The target is a DUF1127 domain-containing protein from Pseudomonas.

Target sequence: MNRTTAHQLLLLLRRIRYSDPDRAFAQFMRFTGYVDALQDTGAYEAETLRRLDQLGLNAFAQRRGRNLVGE

Starting nanobody, numbered sequentially along the chain: QVQLVESGGGLVQAGGSLRLSCAASGRTSSIHVIGWFRQAPGKERESVAAIIWRRGYTHYADSVKGRFTISRDNSKNTVYLQMNSLKPEDTAVYYCAAAVAARGLSVSDFDYWGQGTQVTVSS

This is the structural model for those sequences.
């Protein structure tokens, strides 16, 4: 994975984690669209794509919505 | 170009269940997300549930979590909405919609729409 692709993935993951809670799923959708595009290149194994999906899911689970625990 | 046809709507008593179907045809390989929306009289169309087509991840509006389940049948290019524990507040026209780009779950984010199917929940 080249540095440009890795940087884009990190930016998208940060958007999931730190965007407003009501926008977090839309950012997750953008991340999954990027993973679809990576899959279409044919350059990535299925396990790598599953790991990317898990990173997106973990970022969504850790989104700012978790900061509402004291609510 | 994608065509969507909903079915399965009807009249049901409160506490009952219905299963809606959305049959997709045309360029279905271009779909990123399928969503169910609903519109009650005098209200704006709102997102109910969504499934990310190729990745399979789902999302639900808070008002339907635990009661509604969205799923996909890959062999039939069909998306289902299983609606359980129905309430009068669920009465609406239900729409299936598809988006080819990953933008969000607002009405304006979806490119193709079905005709809608009426769901009426009597008390």
């Amino acid at each position: 994975m080249n540095r440009t692709t890795a940087h884009q993935l990190l930016l998208l993951l940060r958007r999931i984690r730190y965007s407003d809670p009501d926008r977090a799923f839309a950012q997750f959708m953008r991340f999954t669209g990027y993973v679809d595009a990576l899959q279409d290149t044919g350059a990535y194994e299925a396990e790598t794509l599953r790991r990317l999906d898990q990173l997106g899911l973990n970022a969504f689970a850790q989104r700012r919505g978790r900061n509402l625990v004291g609510e | 170009q994608v065509q969507l046809v909903e079915s399965g709507g009807g009249l049901v008593q409160a506490g009952g269940s219905l299963r809606l179907s959305c049959a997709a045809s045309g360029r279905t390989s271009s779909i990123h997300v399928i969503g169910w929306f609903r519109q009650a009289p005098g209200k704006e169309r709102e997102s109910v549930a969504a499934i990310i087509w190729r990745r399979g991840y789902t999302h639900y509006a808070d008002s339907v979590k635990g009661r509604f389940t969205i799923s996909r049948d890959n062999s039939k290019n069909t998306v289902y909405l299983q609606m359980n524990s129905l309430k009068p507040e669920d009465t609406a026209v239900y729409y299936c919609a598809a988006a080819v780009a990953a933008r969000g779950l607002s009405v304006s984010d979806f490119d193709y729409w079905g005709q809608g199917t009426q769901v009426t929940v009597s008390s």

All structures and effects described here are computed, and none is measured by experiment.

The first mutant combines I52F in CDR2 with A102P in CDR3. Binder Ile52 packs against target Phe25, Phe28, Met29 and Thr32, and binder Ala102 against Met29. The resulting interface is predicted to bind better, and this becomes the working design. Phe52 keeps to the same helical patch, though without Phe28, while Pro102 adds target Arg30. A larger nonpolar surface or a stiffer loop could help, but the two effects cannot be separated.

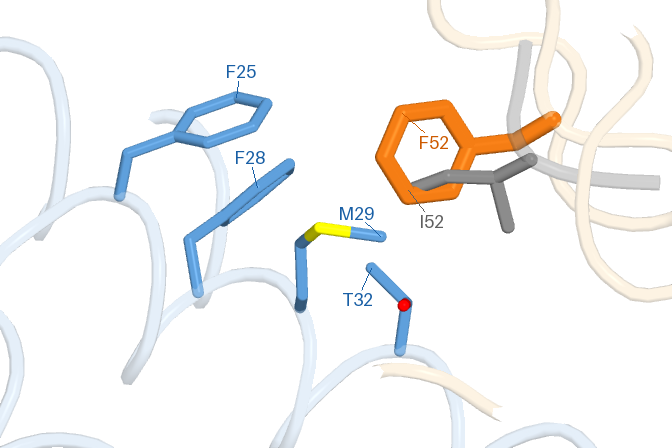
I52F beside target Phe25, Phe28, Met29 and Thr32, with the old side chain in gray, the new one in orange and target residues in blue. Each close-up shows one of several predicted models, with close polar atoms joined by dashes; the text counts only contacts that most of the models share.

H32L replaces a CDR1 histidine that hydrogen-bonds to target Thr32. The computed result is a large loss of binding relative to the working design. Leu32 rests on target Met29 but cannot form the hydrogen bond, which suggests that nonpolar contact is a poor replacement for it.

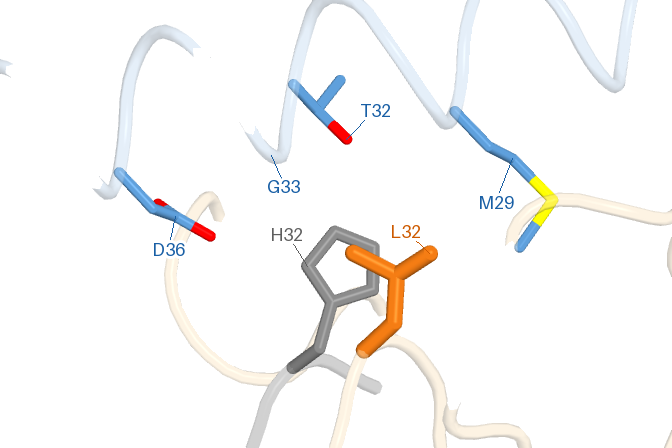
H32L with target Met29, Thr32, Gly33 and Asp36.

F52L and Y57D both alter CDR2. Phe52 lies on target Phe25, Met29 and Thr32, while Tyr57 covers target Phe28, Thr32, Asp53 and Leu57 and hydrogen-bonds to Asp53. Their predicted effect on binding is a sharp reduction. Leu52 preserves its patch, but Asp57 touches only target Phe25 and Phe28. Trading a ring for a carboxylate near nonpolar residues and the acidic Asp53 is the likelier cause.

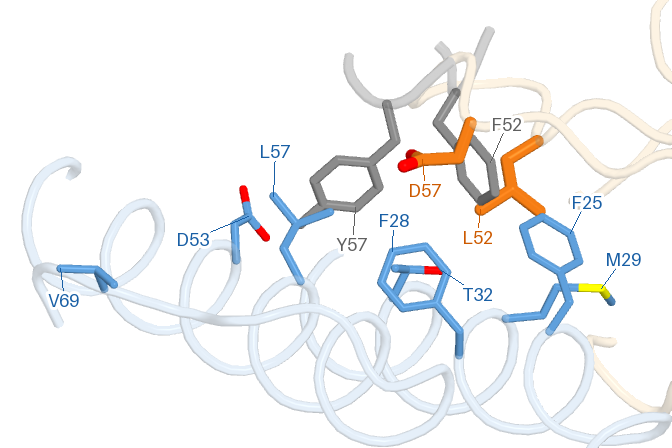
Y57D and F52L with target Phe25, Phe28, Met29, Thr32, Asp53 and Leu57.

Y57F removes the hydroxyl from the ring beside target Asp53, and F110Y adds one to a CDR3 residue with no steady target contact. The modelled hold on the target tightens, and both substitutions enter the working design. Phe57 retains the packing on target Phe28, Thr32, Asp53 and Leu57 without the hydrogen bonds, which therefore seem dispensable. Tyr110 makes no steady contact either, and neither substitution can be credited alone.

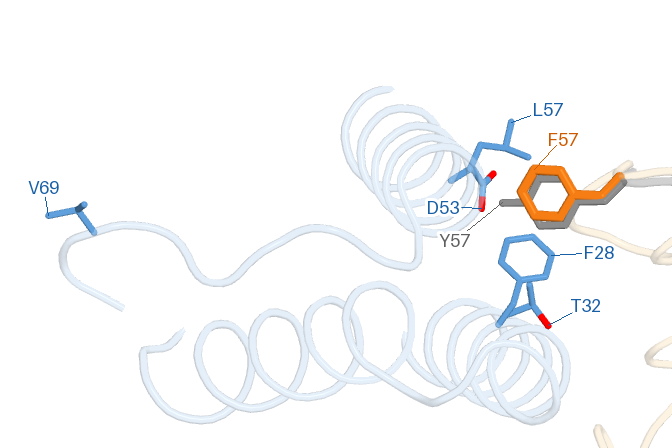
Y57F with target Phe28, Thr32, Asp53 and Leu57.

The next mutant pairs R54F with R103Q. In CDR2, Arg54 forms a salt bridge with target Asp40 and a hydrogen bond to the Asp36 backbone; in CDR3, Arg103 only grazes target Met29. Judged against the working design, the predicted hold is far looser. No reliable binding arrangement emerges. Losing the charge that pairs with Asp40 is a plausible cause, though R103Q may contribute.

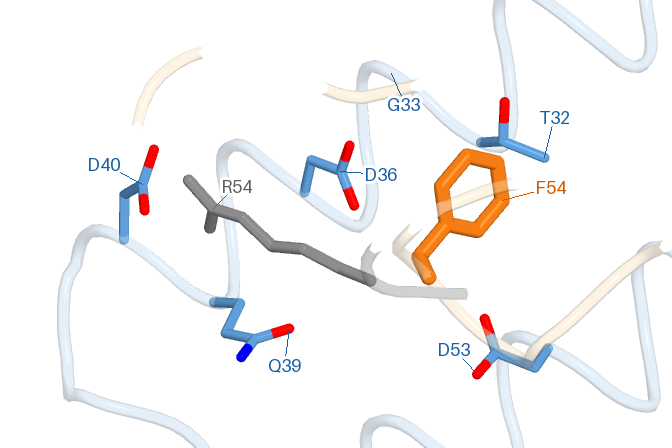
R54F, superimposed on the earlier design's pose, with target Asp36, Gln39 and Asp40.

R54H and R55F replace the arginine facing target Asp40 and its neighbor. Arg55 forms salt bridges with target Asp36 and Asp53, hydrogen-bonds to Gln39 and packs on Thr32 and Val35. This mutant is expected to bind much less tightly than the working design. It cannot be placed on the target with confidence, probably because largely uncharged rings cannot complement this acidic surface.

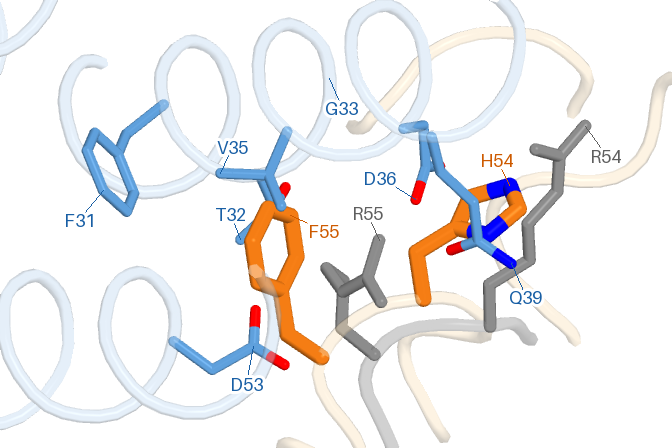
R55F and R54H, superimposed on the earlier design's pose, with target Asp36, Gln39 and Asp53.

R54P changes only the arginine that contacts target Asp36 and Asp40. The interface is predicted to bind far worse, again with no dependable pose. Changing this position is thus sufficient for a large loss, although proline may distort CDR2 as well as remove the charge.

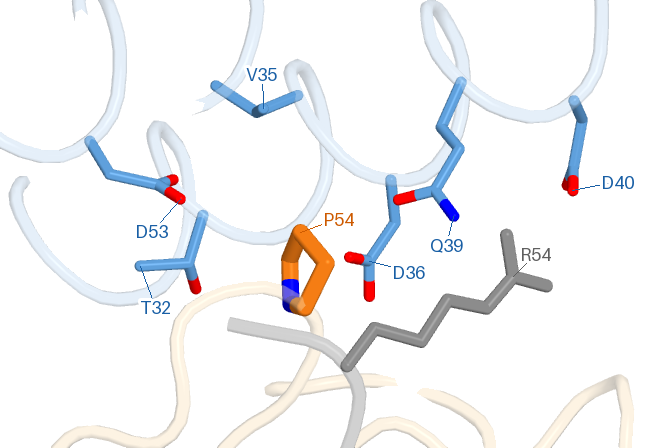
R54P, superimposed on the earlier design's pose, with target Asp36, Gln39 and Asp40.

R103V shortens the CDR3 residue that brushes target Met29. Computed binding shows a loss relative to the working design. Val103 makes only glancing contact with target Ala26 and Met29, and binder Arg54 loses its hydrogen bond to the Asp36 backbone amid small rearrangements. These contacts do not clearly explain the result.

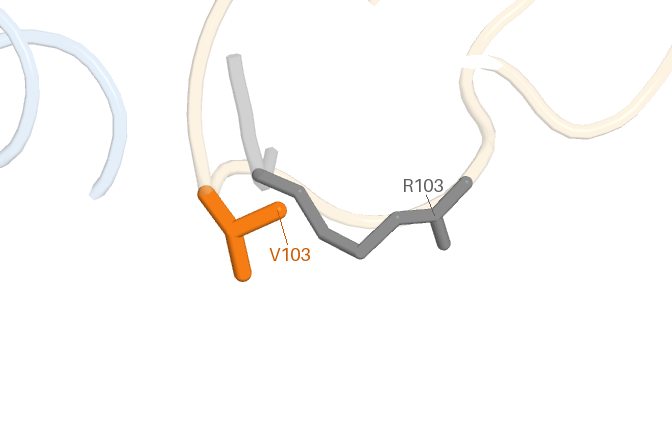
R103V, with no target residue close enough to be drawn.

R55N is combined with F57Y. Arg55 bridges target Asp36 and Asp53, and Phe57 lies on target Phe28, Thr32, Asp53 and Leu57. The effect on predicted binding is a steep reduction. Asn55 merely packs on target Asp53 and Leu57, while Tyr57 moves toward Phe25 and Phe60. Since earlier designs accommodate Tyr57, the missing salt bridges are the more probable cause.

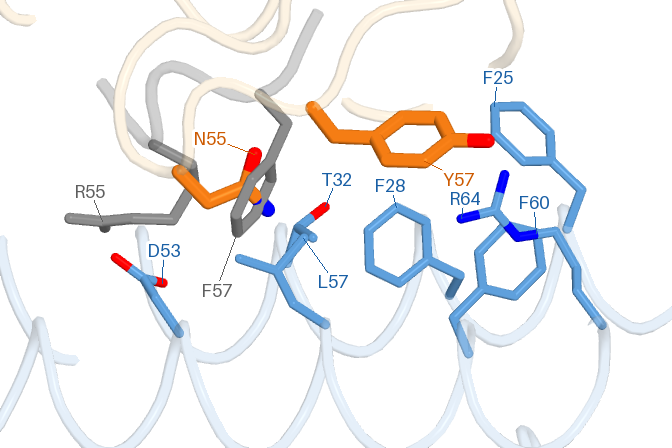
F57Y and R55N with target Phe25, Phe28, Asp53, Leu57 and Phe60.

H32S and P102I affect two residues that pack on target Met29; His32 also hydrogen-bonds to target Thr32, and Pro102 touches Gly33. With this change, the modelled hold loosens greatly. Ser32 has no steady contact, and Ile102 keeps only Met29. Serine appears too short to stand in for histidine, and a branched residue may fit poorly beside Gly33.

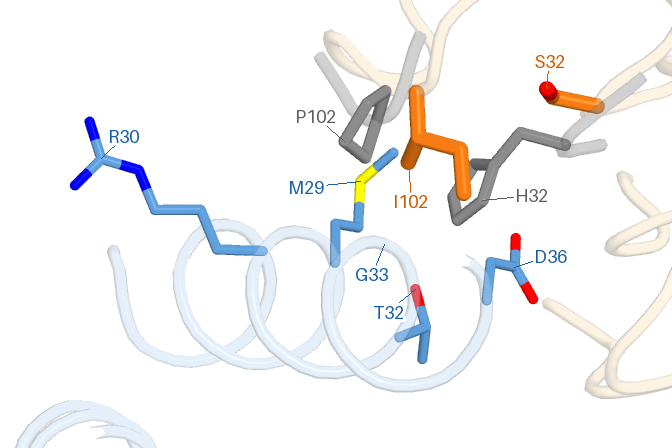
P102I and H32S with target Met29, Arg30, Thr32 and Gly33.

F52I restores the starting residue against target Phe28, Met29 and Thr32, and R55K exchanges the arginine between target Asp36 and Asp53 for lysine. The computed hold is much looser than that of the working design. Ile52 still covers its patch. Lys55 keeps the salt bridges but loses the Gln39 hydrogen bond and the packing, so charge alone may be insufficient, although F52I could share the cost.

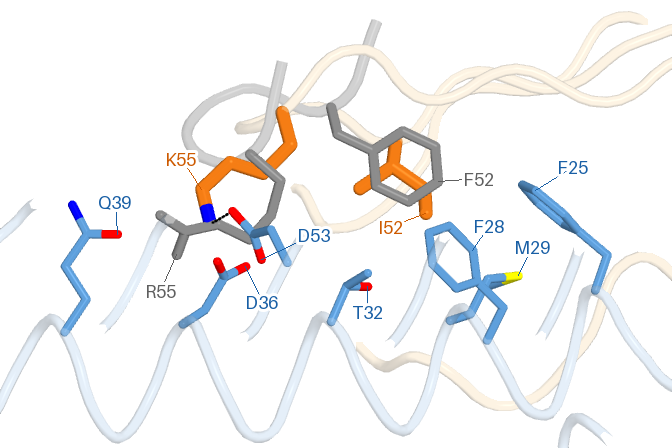
R55K and F52I with target Phe28, Met29, Thr32, Asp36, Gln39 and Asp53.

H32N and R55N place amides where His32 hydrogen-bonds to target Thr32 and Arg55 engages target Asp36, Gln39 and Asp53. The mutant is expected to bind far less tightly, and its position on the target is uncertain. Asparagine is polar but probably lacks the reach and, at position 55, the charge that these partners need.

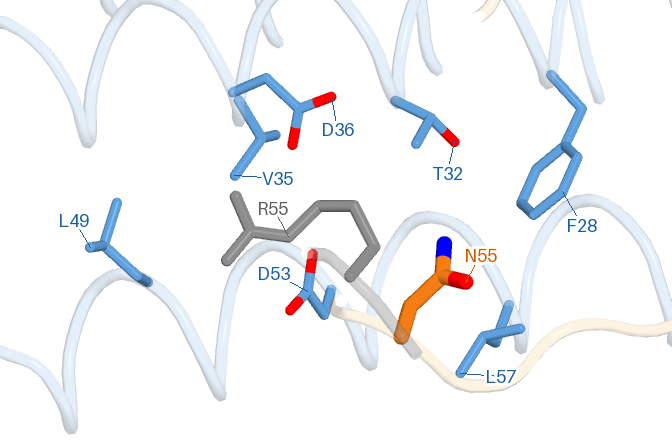
R55N with target Thr32, Val35, Asp36 and Asp53.

V33M lengthens a CDR1 residue in slight contact with target Met29, while F52G removes the ring lying on target Phe28, Met29 and Thr32. The interface is predicted to bind much worse. Met33 reaches target Phe25 and Met29, but Gly52 makes no steady contact. The methionine presumably cannot fill the space left in the nonpolar core.

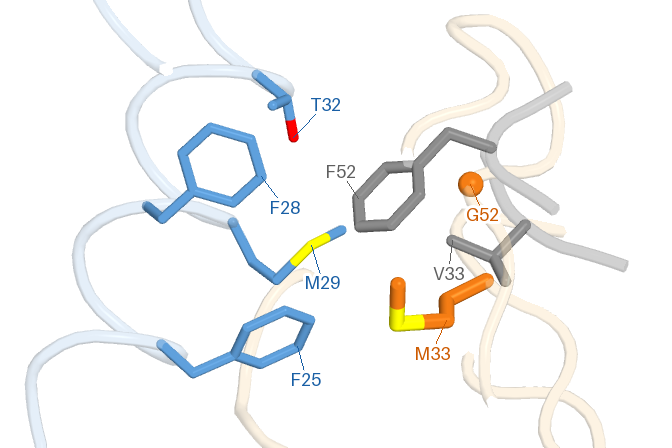
F52G and V33M with target Phe25, Phe28, Met29 and Thr32.

H32S by itself shortens the residue that contacts target Met29 and Thr32. The result is a loss of computed binding relative to the working design. Ser32 only skims target Asp36, consistent with a need for histidine's reach. The loss is smaller than with P102I included, suggesting that Ile102 carries its own cost.

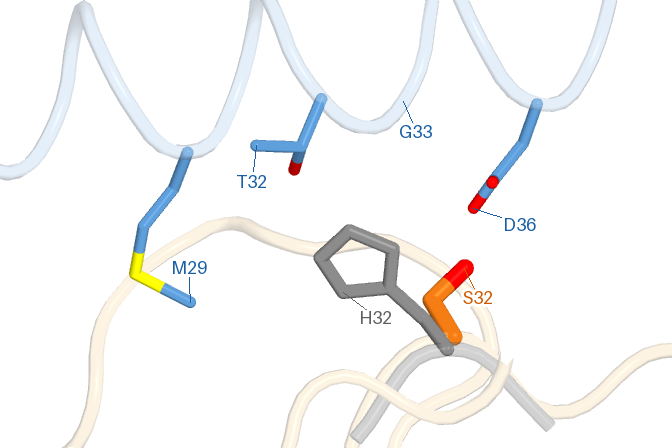
H32S with target Met29, Thr32, Gly33 and Asp36.

P102G removes the CDR3 ring that packs on target Met29 and Gly33. The predicted effect on binding is an improvement, and Gly102 joins the working design. Glycine has no steady contact, but the binder shifts: His32 gains hydrogen bonds to the backbone of target Met29 and Gly33 and packs on Thr32, while Arg54 and Arg55 give up some contacts. Extra room or flexibility may let His32 settle against the helix.

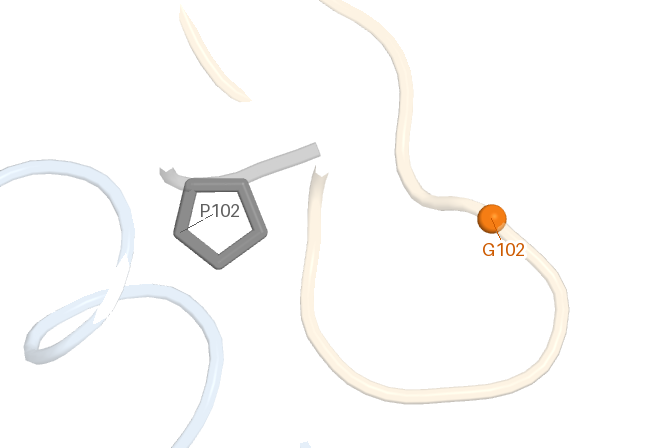
P102G, with the previous binder superimposed on the new pose and no target residue close enough to be drawn.

F52Y and F57L alter the binder's CDR2 rings, the first lying on target Phe25, Phe28, Met29 and Thr32, the second on target Phe28, Thr32, Asp53 and Leu57. The modelled hold becomes far looser. The binder moves, leaving Tyr52 on target Leu57 and its own Leu57 on target Asp53, Gln54 and Leu57. Neither touches Phe28, and binder His32 loses its hydrogen bonds to Met29 and Thr32. The added hydroxyl, the lost ring or both may unseat the loop.

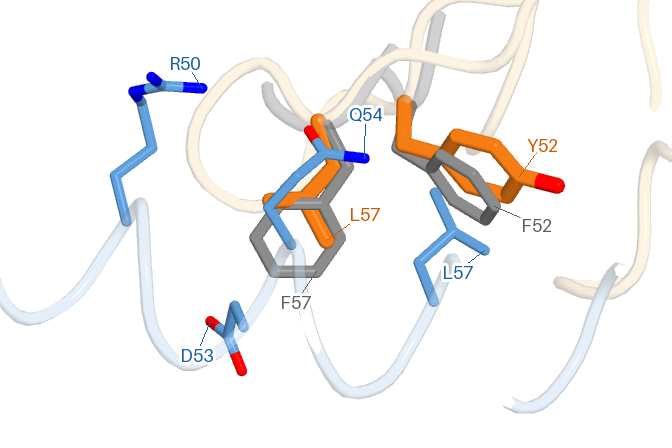
F57L and F52Y, with the previous binder superimposed on the new pose, beside target Arg50, Asp53, Gln54 and Leu57.

Y110M replaces a CDR3 tyrosine that now packs on target Met29. Judged against the working design, the predicted hold is looser. Met110 has no steady contact, and the pose shifts, costing binder His32 its hydrogen bonds to target Asp36 and the Met29 backbone. The ring may help hold the binder in the orientation that suits His32.

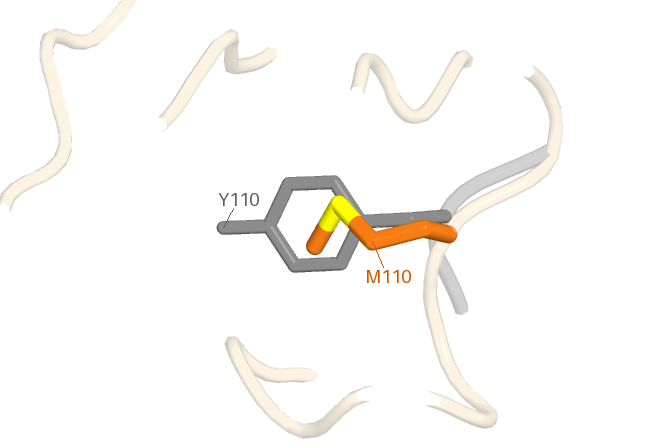
Y110M, with the previous binder superimposed on the new pose and no target residue close enough to be drawn.

H32F accompanies L105V. His32 hydrogen-bonds to target Thr32 and Asp36 and to the backbone of Met29 and Gly33, whereas Leu105 in CDR3 just brushes target Arg30. This mutant is expected to bind much less tightly than the working design. Phe32 packs on target Met29, Thr32 and Gly33 without hydrogen bonds, and Val105 has no steady contact. As with H32L, the loss of polar contacts is the likely explanation, though L105V is not tested alone.

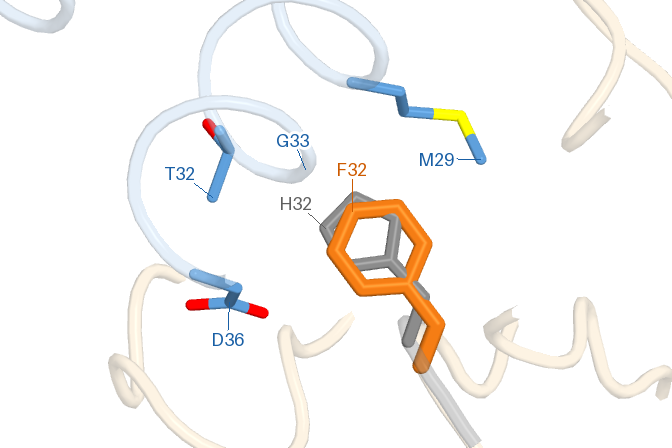
H32F with target Met29, Thr32, Gly33 and Asp36.

The best design overall is the P102G mutant, which differs from the start by I52F, Y57F, A102G and F110Y. It is predicted to bind far better than the starting nanobody, and its interface is modelled with confidence.

Final sequence: QVQLVESGGGLVQAGGSLRLSCAASGRTSSIHVIGWFRQAPGKERESVAAIFWRRGFTHYADSVKGRFTISRDNSKNTVYLQMNSLKPEDTAVYYCAAAVAGRGLSVSDYDYWGQGTQVTVSS

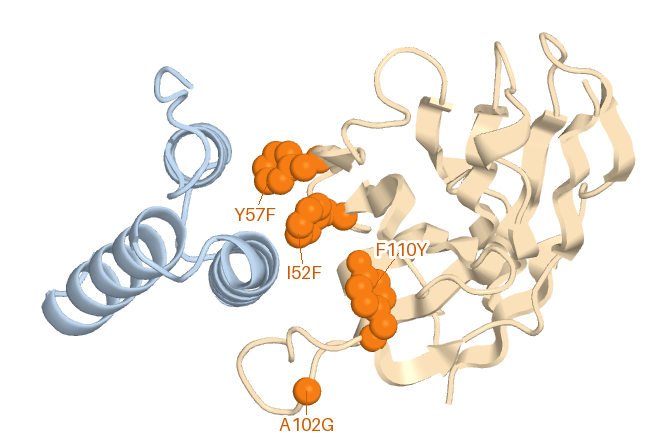
The final complex, with the target in pale blue, the binder in pale orange and side chains that differ from the start as orange spheres.

Against this target, the predictions favor a binder that covers a nonpolar helical surface and complements the acidic residues beside it. Phenylalanines at binder positions 52 and 57 together cover target Phe25, Phe28, Met29, Thr32 and Leu57. Arginines at binder positions 54 and 55 pair with target Asp40 and with Asp36 and Asp53, respectively, and Arg55 also reaches Gln39. Binder position 32 favors histidine, which can hydrogen-bond to both side chains and backbone along the target helix. In CDR3, the predictions favor glycine at 102, a retained Arg103 and an aromatic ring at 110 beside target Met29.

They disfavor nonpolar or shorter residues at binder position 32, a branched side chain at 102, and replacement of either CDR2 arginine, possibly even by lysine at 55. Mutants that strip the side chain from position 52, add a hydroxyl there, or put an acid or leucine at 57 also fare poorly, though each of these is seen only alongside another substitution.